# Nanobody variants against a glycosyl hydrolase family 36 C-terminal domain-containing protein

The nanobody covers a patch of leucine, valine and isoleucine side chains, bordered by charged loop residues, on its target, a glycosyl hydrolase family 36 C-terminal domain-containing protein. All structures and binding effects here are computed, not measured.

Target sequence: MMGTLGIGSNLNEWSDEWIEQSGEFIGQYKGIRHLVQFGRQFRLTALRHKGVTAVQYSNTEGSDHVLFAFLHSQKLGEPLPRLRLAGLQADKSYLIEELGLSVSGRALMNIGVELPLRGDFDSLVYRIREQV

Starting nanobody: QVQLQESGGGLVQAGGSLRLSCAASGRSISNIETGWYRQAPGKERELVATIFVNGNTKYADSVRGRFTIARDNAKNTVYLQMNSLNPEDTAVYYCNARGPNPETLTVTSYWGQGTQVTVSS

Structure prediction before any mutation:
């Protein structure tokens, strides 16, 4: 069972739940561990949604980011949550690896990205990396 | 723009296995997130498994360790291998493809017609 996720949750417990996904989790955790442990944390608020908790971790340079988002609840007919990211460089291009989507930092910070979270307790992790 | 066709459902005894297939057309599955949802009678549709463009996967807790999602880019097909089935897995299984519109950053979803899986005790 997925554990409770929220701002302020013990990230070690969150990481333990991911261990059950053998090789994929090990590779994913190694790639983001430095961001979670040493990066800047941004608490994000979904536009017009109150059922989403979202946390972004970023390296100092603003070139490497990870987004965690967790849907606590969703009202019937409510649109998908949209999040504006933080700490990106407006004139740089970023790849959201899980989506294969290349997009400017300006768009991610000003327009934001719609999250495909549906149903109670759904979650996602996106890796957002600067493209050179 | 994307069309999805599921197959491989059927009746199976508890403890058995099934492999679901979802053939896609209109777009390469290597460039879009794909996955499986299920809906049991009287319940809401729930996520079973997703495979992202970068190859990462996600599973519902109830199927973790028993189900495996995989894709075959050459056949443009996504598979769900279901092992150790139990009666609670009985549902209609739907293939889903989704991805953001690059200009608006909104999500567009495409659904198959569904395939029935029935697990007898």
């Amino acid at each position: 069972m997925m554990g409770t996720l929220g701002i302020g949750s013990n990230l070690n417990e969150w990481s333990d739940e991911w261990i059950e996904q053998s090789g994929e989790f090990i590779g994913q955790y190694k790639g983001i561990r430095h961001l979670v442990q040493f990066g800047r944390q941004f608490r994000l608020t979904a536009l017009r949604h109150k059922g989403v908790t979202a946390v972004q971790y970023s390296n100092t340079e603003g070139s490497d980011h990870v987004l965690f988002a967790f849907l606590h609840s969703q009202k019937l007919g409510e649109p998908l949550p949209r999040l504006r990211l933080a700490g990106l460089q407006a004139d740089k291009s970023y790849l959201i690896e899980e989506l294969g989507l290349s997009v400017s930092g300006r768009a991610l910070m000003n327009i934001g990205v719609e999250l495909p979270l549906r149903g109670d307790f759904d979650s996602l992790v996106y890796r957002i990396r600067e493209q050179v | 723009q994307v069309q999805l066709q599921e197959s491989g459902g059927g009746l199976v005894q508890a403890g058995g296995s099934l492999r679901l297939s979802c053939a896609a057309s209109g777009r390469s599955i290597s460039n879009i997130e794909t996955g499986w949802y299920r809906q049991a009678p009287g319940k809401e549709r729930e996520l079973v498994a997703t495979i992202f463009v970068n190859g990462n996967t996600k599973y519902a807790d109830s199927v973790r360790g028993r189900f495996t999602i995989a894709r075959d880019n050459a056949k443009n097909t996504v598979y769900l291998q279901m092992n150790s089935l139990n009666p609670e897995d009985t549902a209609v299984y739907y293939c889903n493809a989704r991805g953001p519109n690059p200009e608006t950053l909104t999500v567009t979803s495409y659904w198959g017609q569904g395939t029935q899986v029935t697990v007898s005790s």

Numbering runs sequentially along each chain rather than by an antibody scheme, and residues belong to the binder unless marked as the target's. At the start, CDR3 makes the main contacts. P100 and P102 rest on target L99 and L101, respectively, L105 sits among target V103, A107, I111, G112 and V113, and V107 lies against target L80, E114 and P116. Each mutant is compared with the parent sequence, the best design up to that point.

## K58L+R98F+P102R

K58 in CDR2 has no stable partner, while in CDR3, R98 grazes target P116 and P102 rests on target L101. Once these mutations are made, the predicted interaction is severely undermined. No reliable pose emerges, and the loss cannot be assigned to any one change.

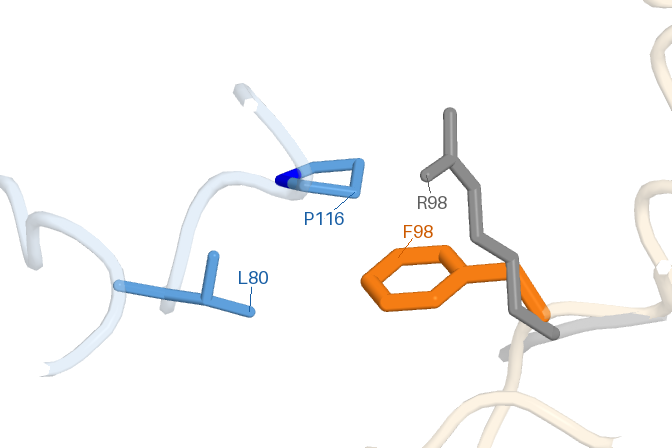
R98F overlaid on the parent's pose near target L80 and P116, with the old side chain gray, the new one orange and target residues blue. Throughout, dashed lines are the polar contacts of just the one model drawn; the text goes by what most predictions agree on, which may be fewer bonds.

## L105V

L105 occupies the hydrophobic patch around target V103 and I111, and its backbone hydrogen-bonds to target R82 and E114. Once L105V is made, the binder is expected to grip far more loosely than the parent sequence does. Its placement becomes uncertain, probably because the shorter, beta-branched valine fills the patch poorly.

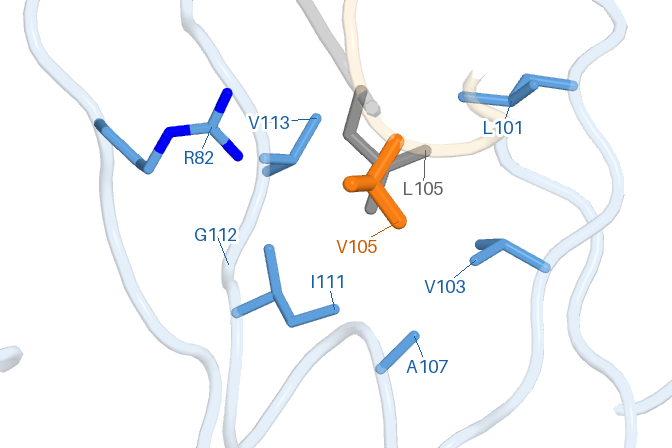
L105V among target R82, V103, A107, I111 and V113.

## N56R+T104Q

N56 in CDR2 makes no lasting contact, and T104 in CDR3 only brushes target R82 and I111. The model suggests that the pair leaves affinity higher than before, and this mutant becomes the parent sequence.

In a shifted pose, R56 forms a salt bridge with target E98, leans on target Q28 and hydrogen-bonds to the backbone of target V125. The Q104 backbone bonds to target R82. V53 now meets target E98 and N54 pairs backbones with target E97, while V107 leaves target L80. Drawing CDR2 into the interface plausibly helps, though neither mutation is isolated.

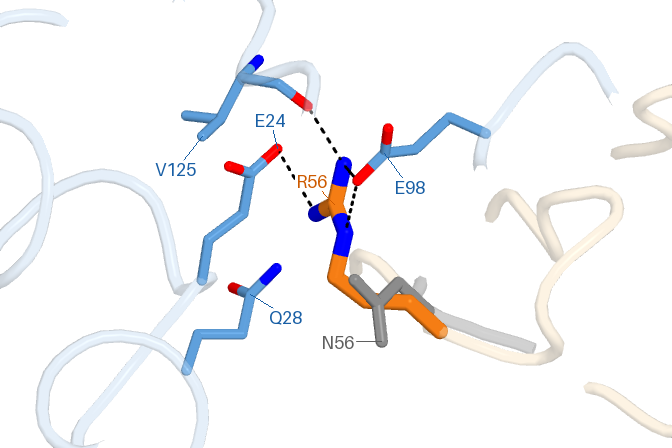
N56R with target E24, Q28, E98 and V125.

## F52E

The ring of F52 in CDR2 lies against target E98. With F52E, the modelled association seems to deteriorate sharply, leaving no dependable pose. Glutamate likely both removes packing surface and repels the target carboxylate.

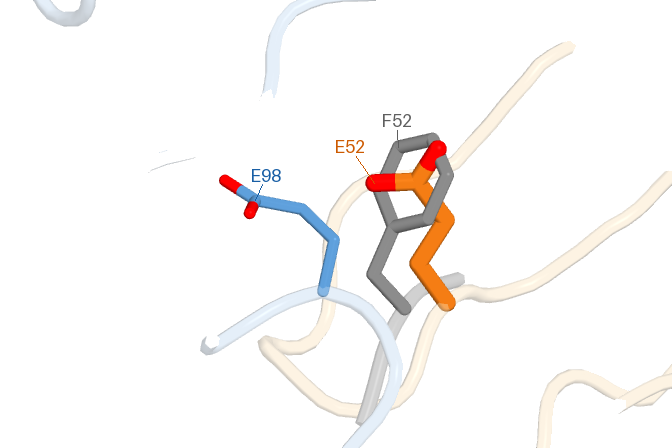
F52E beside target E98.

## Q104E+V107Y

In CDR3, the backbones of Q104 and V107 bond to target R82 and E114, respectively, and V107 also touches target P116. Upon Q104E+V107Y, the complex is predicted to form far less readily, and its geometry is unresolved. Tyrosine may be too bulky here, although the added charge could also contribute.

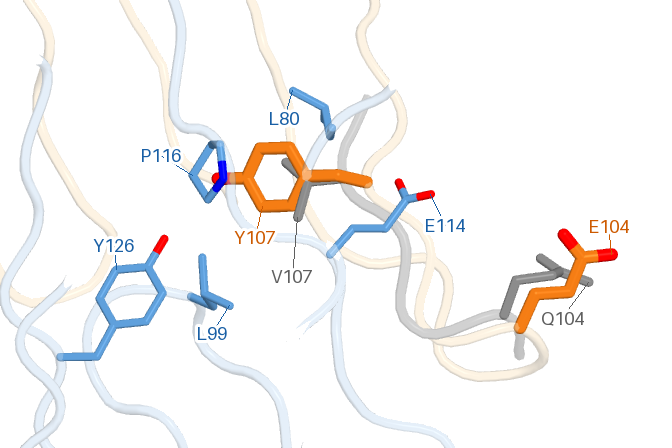
V107Y and Q104E with target L80, L99, E114, P116 and Y126.

## R56N+R98L+T106S

R56 holds its salt bridge to target E98, and T106 in CDR3 rests on target E114. R98 hydrogen-bonds to the backbone of target P116, close to the like charge of target R118. Once these mutations are made, the computed interaction is weakened.

The pose shifts, N56 only skims target Q28 and E98, and L105 loses target V113. S106 still meets target E114, while L98 lies against target P116 and R118 without the hydrogen bond. The lost polar contacts may outweigh any relief of repulsion.

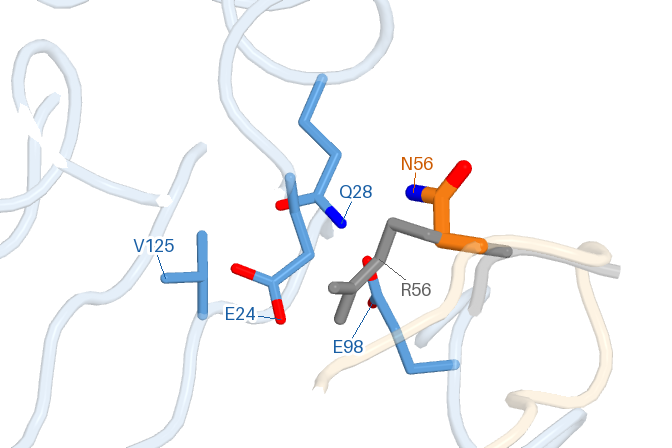
R56N with target E24, Q28, E98 and V125.

## G99D

G99 in CDR3 has no persistent contact with the target. Once G99D is made, the binder is predicted to grip more tightly than the parent sequence does, and the mutation is carried forward. D99 has no steady partner either, so contacts do not explain the gain. Replacing a flexible glycine might help to hold the loop in shape.

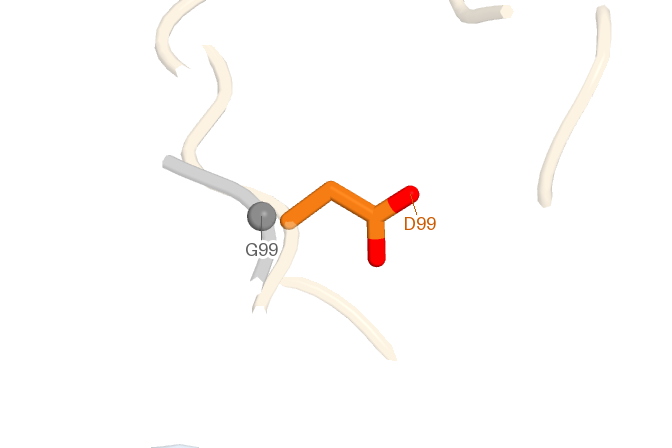
G99D, with no target residue near enough to draw.

## E33N+Y59R+P102N

E33 in CDR1 grazes target L99, Y59 in CDR2 has no regular partner, and P102 now only brushes target L101. The model suggests that these mutations leave affinity far lower than before.

N33 hydrogen-bonds to the backbone of target E97 and E98, N102 bonds to that of target S102, and R59 just reaches target E24. However, V53 and N54 lose their hold on target E98 and E97. New hydrogen bonds may not repay the cost of taking polar groups out of water.

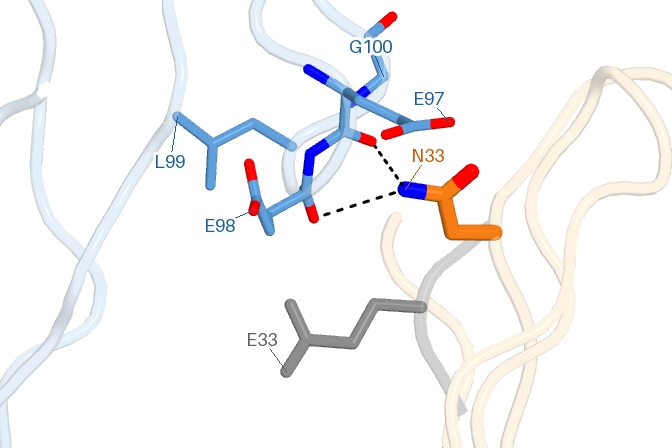
E33N near target E97, E98, L99 and G100.

## R56N+P100I

In the current parent sequence, R56 forms salt bridges with target E24 and E98, and P100 rests on target L101. With R56N+P100I, the predicted association seems to hold, and the parent sequence stays.

N56 lies against target Q28 and hydrogen-bonds to target Y29, I100 spans target L99 and L101, and V107 gains packing against target L80 and E114. These contacts may make up for the missing salt bridges.

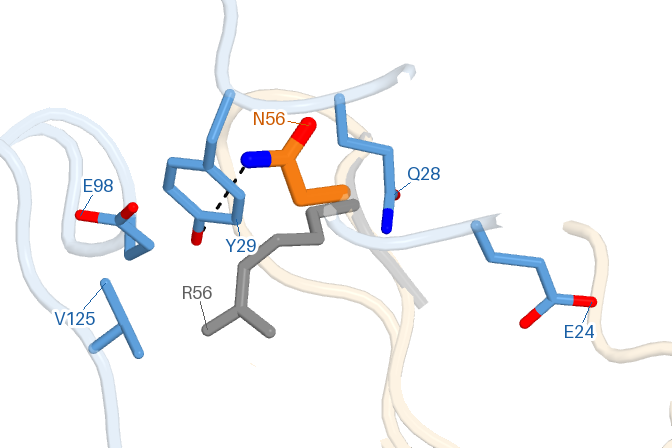
R56N with target E24, Q28, Y29 and E98.

## S28T+T108D

Neither S28 in CDR1 nor T108 in CDR3 consistently touches the target. Upon S28T+T108D, the modelled complex forms about as readily, and the pair is not kept. The new residues also lack partners, which probably explains the tolerance.

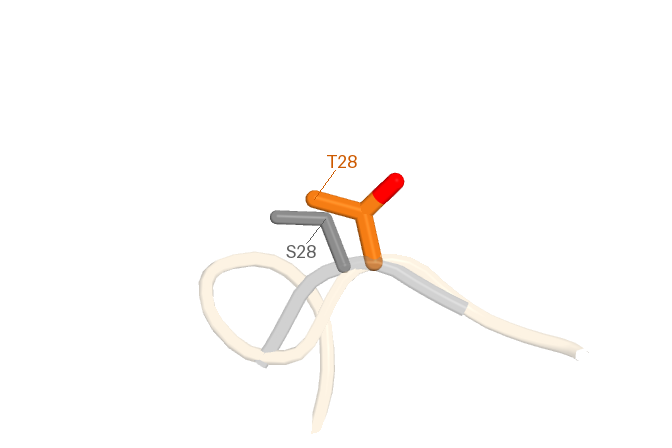
S28T, with no target residue within drawing range.

## F52Y+G55L

In CDR2, F52 lies against target E98 and G55 has no stable contact. Once both mutations are made, the predicted interaction is roughly preserved, and the parent sequence is unchanged.

Y52 keeps the contact, suggesting that either aromatic ring serves, and L55 finds no partner. Framework W111 meets target R118, but R45 approaches that same positive charge, and N54 loses its backbone bond to target E97.

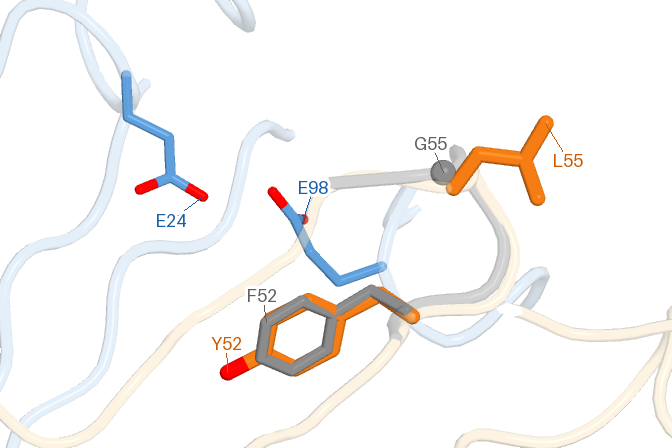
F52Y and G55L with target E24 and E98.

## R56N+P100Y+T106S

R56 pairs with target E24 and E98, P100 touches target L101, and T106 rests on target E114. Once these mutations are made, the binder is expected to grip more tightly, and this mutant becomes the parent sequence.

The pose moves, letting Y100 cover target L99, L101 and V113 and hydrogen-bond to the backbone of target E114. N56 bonds to target Y29, and V107 settles against target E114, which S106 now only grazes. V53 and N54 give up their earlier contacts. Tyrosine is the likeliest contributor, since the other mutations also appear in mutants that bring no gain, but it is not tested alone.

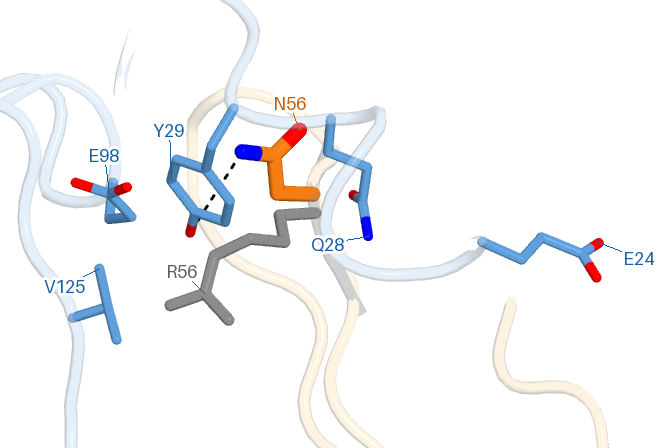
R56N among target E24, Q28, Y29, E98 and V125.

## I29V

I29 in CDR1 makes no sustained contact. The model suggests that I29V leaves affinity about where it was, and it is not carried forward. V29 is equally unengaged, so the missing carbon probably matters little.

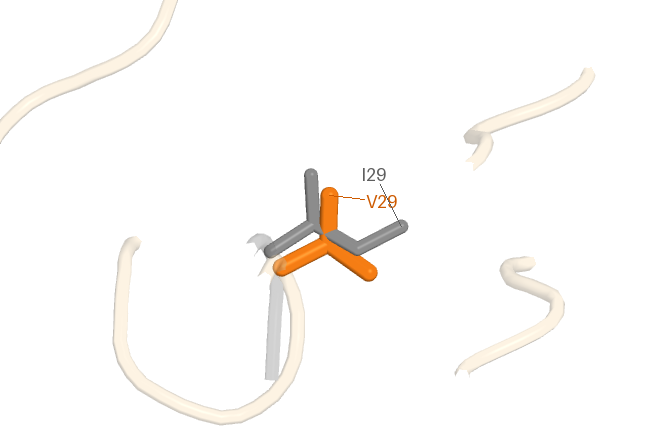
I29V, with no target residue close enough to show.

## R98M

R98 lies against target P116 and hydrogen-bonds to its backbone. With R98M, the computed association seems to deteriorate. M98 touches target P116 and R118, but its side chain cannot donate that bond, and V107 loses its packing against target E114. As with leucine here, nonpolar contact appears to be a poor substitute for arginine's hydrogen bond.

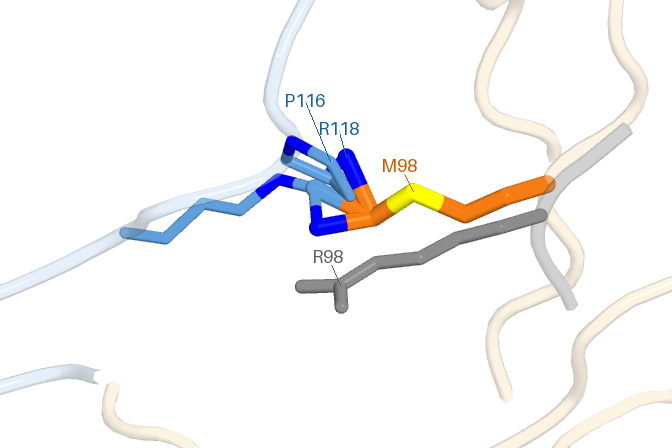
R98M beside target P116 and R118.

## L105V+V107I

L105 fills its hydrophobic patch, and V107 rests on target E114 and P116. Upon L105V+V107I, the complex is predicted to form less readily.

V105 retains the backbone bonds but no longer reaches target A107 and I111. I107 adds contact with target L80 and L115, while R98 loses its bond to target P116. Together with L105V alone, this suggests that leucine's reach matters.

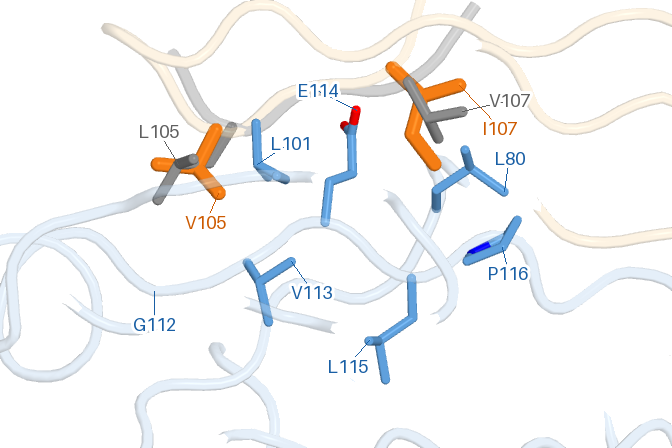
L105V and V107I with target L80, V113, E114, L115 and P116.

## K58D+R98I

K58 now forms a salt bridge with target D122 and bonds to the backbone of target S123, while R98 bonds to that of target P116. Once K58D+R98I is made, the modelled interaction is badly undermined, with no trustworthy pose. Aspartate probably repels target D122, and isoleucine lacks a side-chain donor, but their effects cannot be separated.

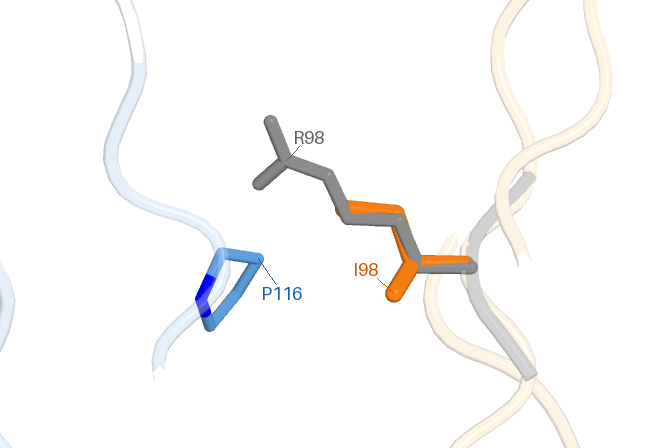
R98I overlaid on the parent's pose beside target P116.

## F52N+L105R

F52 covers target E98, and L105 nestles among target V103, A107 and I111. Once both mutations are made, the binder is expected to grip far more loosely than the parent sequence does, and it cannot be placed reliably. A charge in the hydrophobic patch and the loss of the aromatic ring are both plausible causes.

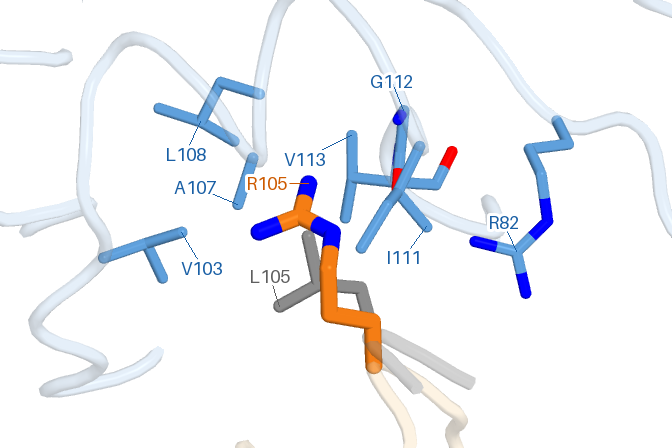
L105R overlaid on the parent's pose among target R82, V103, A107, L108 and I111.

## V107T

V107 touches target E114 and P116, and its backbone bonds to target E114. The model suggests that V107T leaves affinity lower than before.

T107 keeps the backbone bond and adds a hydrogen bond to target E114, but loses valine's packing. S106 settles against target E114, and R98 nears the like charge of target R118. Because threonine and valine are similar in shape, nonpolar character seems to matter here.

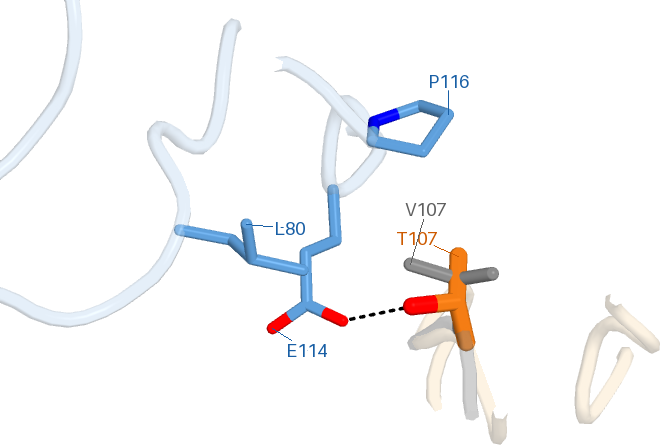
V107T with target L80, E114 and P116.

## G99D+P100Y+T104Q+T106S

The overall best is the design produced by R56N+P100Y+T106S, which inherits T104Q and G99D and restores the original N56. Its predicted binding ranks far above that of the start.

Final sequence: QVQLQESGGGLVQAGGSLRLSCAASGRSISNIETGWYRQAPGKERELVATIFVNGNTKYADSVRGRFTIARDNAKNTVYLQMNSLNPEDTAVYYCNARDYNPEQLSVTSYWGQGTQVTVSS

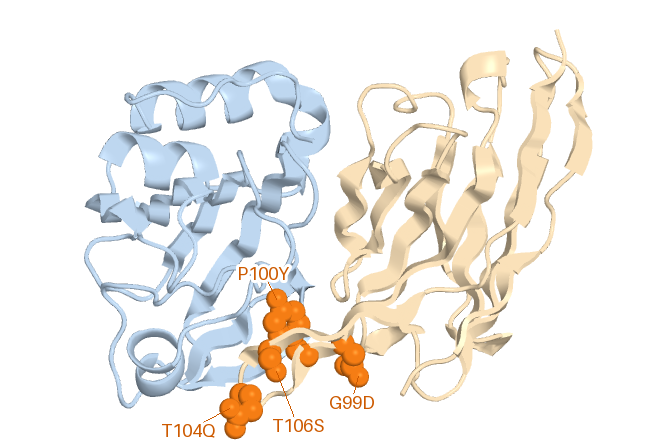
The whole final complex, with the target pale blue, the binder pale orange and the side chains that differ from the start as orange spheres.

## What the target wants from a binder

The predictions favor a CDR3 that covers the hydrophobic surface while its backbone, at positions 104, 105 and 107, hydrogen-bonds to target R82 and E114. They prefer leucine at 105 to reach target A107 and I111, a small nonpolar valine at 107, and arginine at 98 to bond to target P116. Tyrosine at 100 appears to suit target L99, L101 and V113, and aspartate outranks glycine at 99 without any steady contact.

In CDR2, they favor an aromatic ring at 52 against target E98 and, less certainly, lysine at 58 opposite target D122. Position 56 accommodates asparagine or arginine. V53 and N54 line target E97 through G100, while T57 and framework R64 extend the interface to the helix bearing target F25 and Q28.

The changes to avoid, according to these predictions, are a shorter side chain at 105, an acid at 52, a nonpolar replacement at 98 and a polar one at 107. Charge at 105, an acid at 58 and a bulky ring at 107 also look unfavorable, though each is seen only alongside another mutation.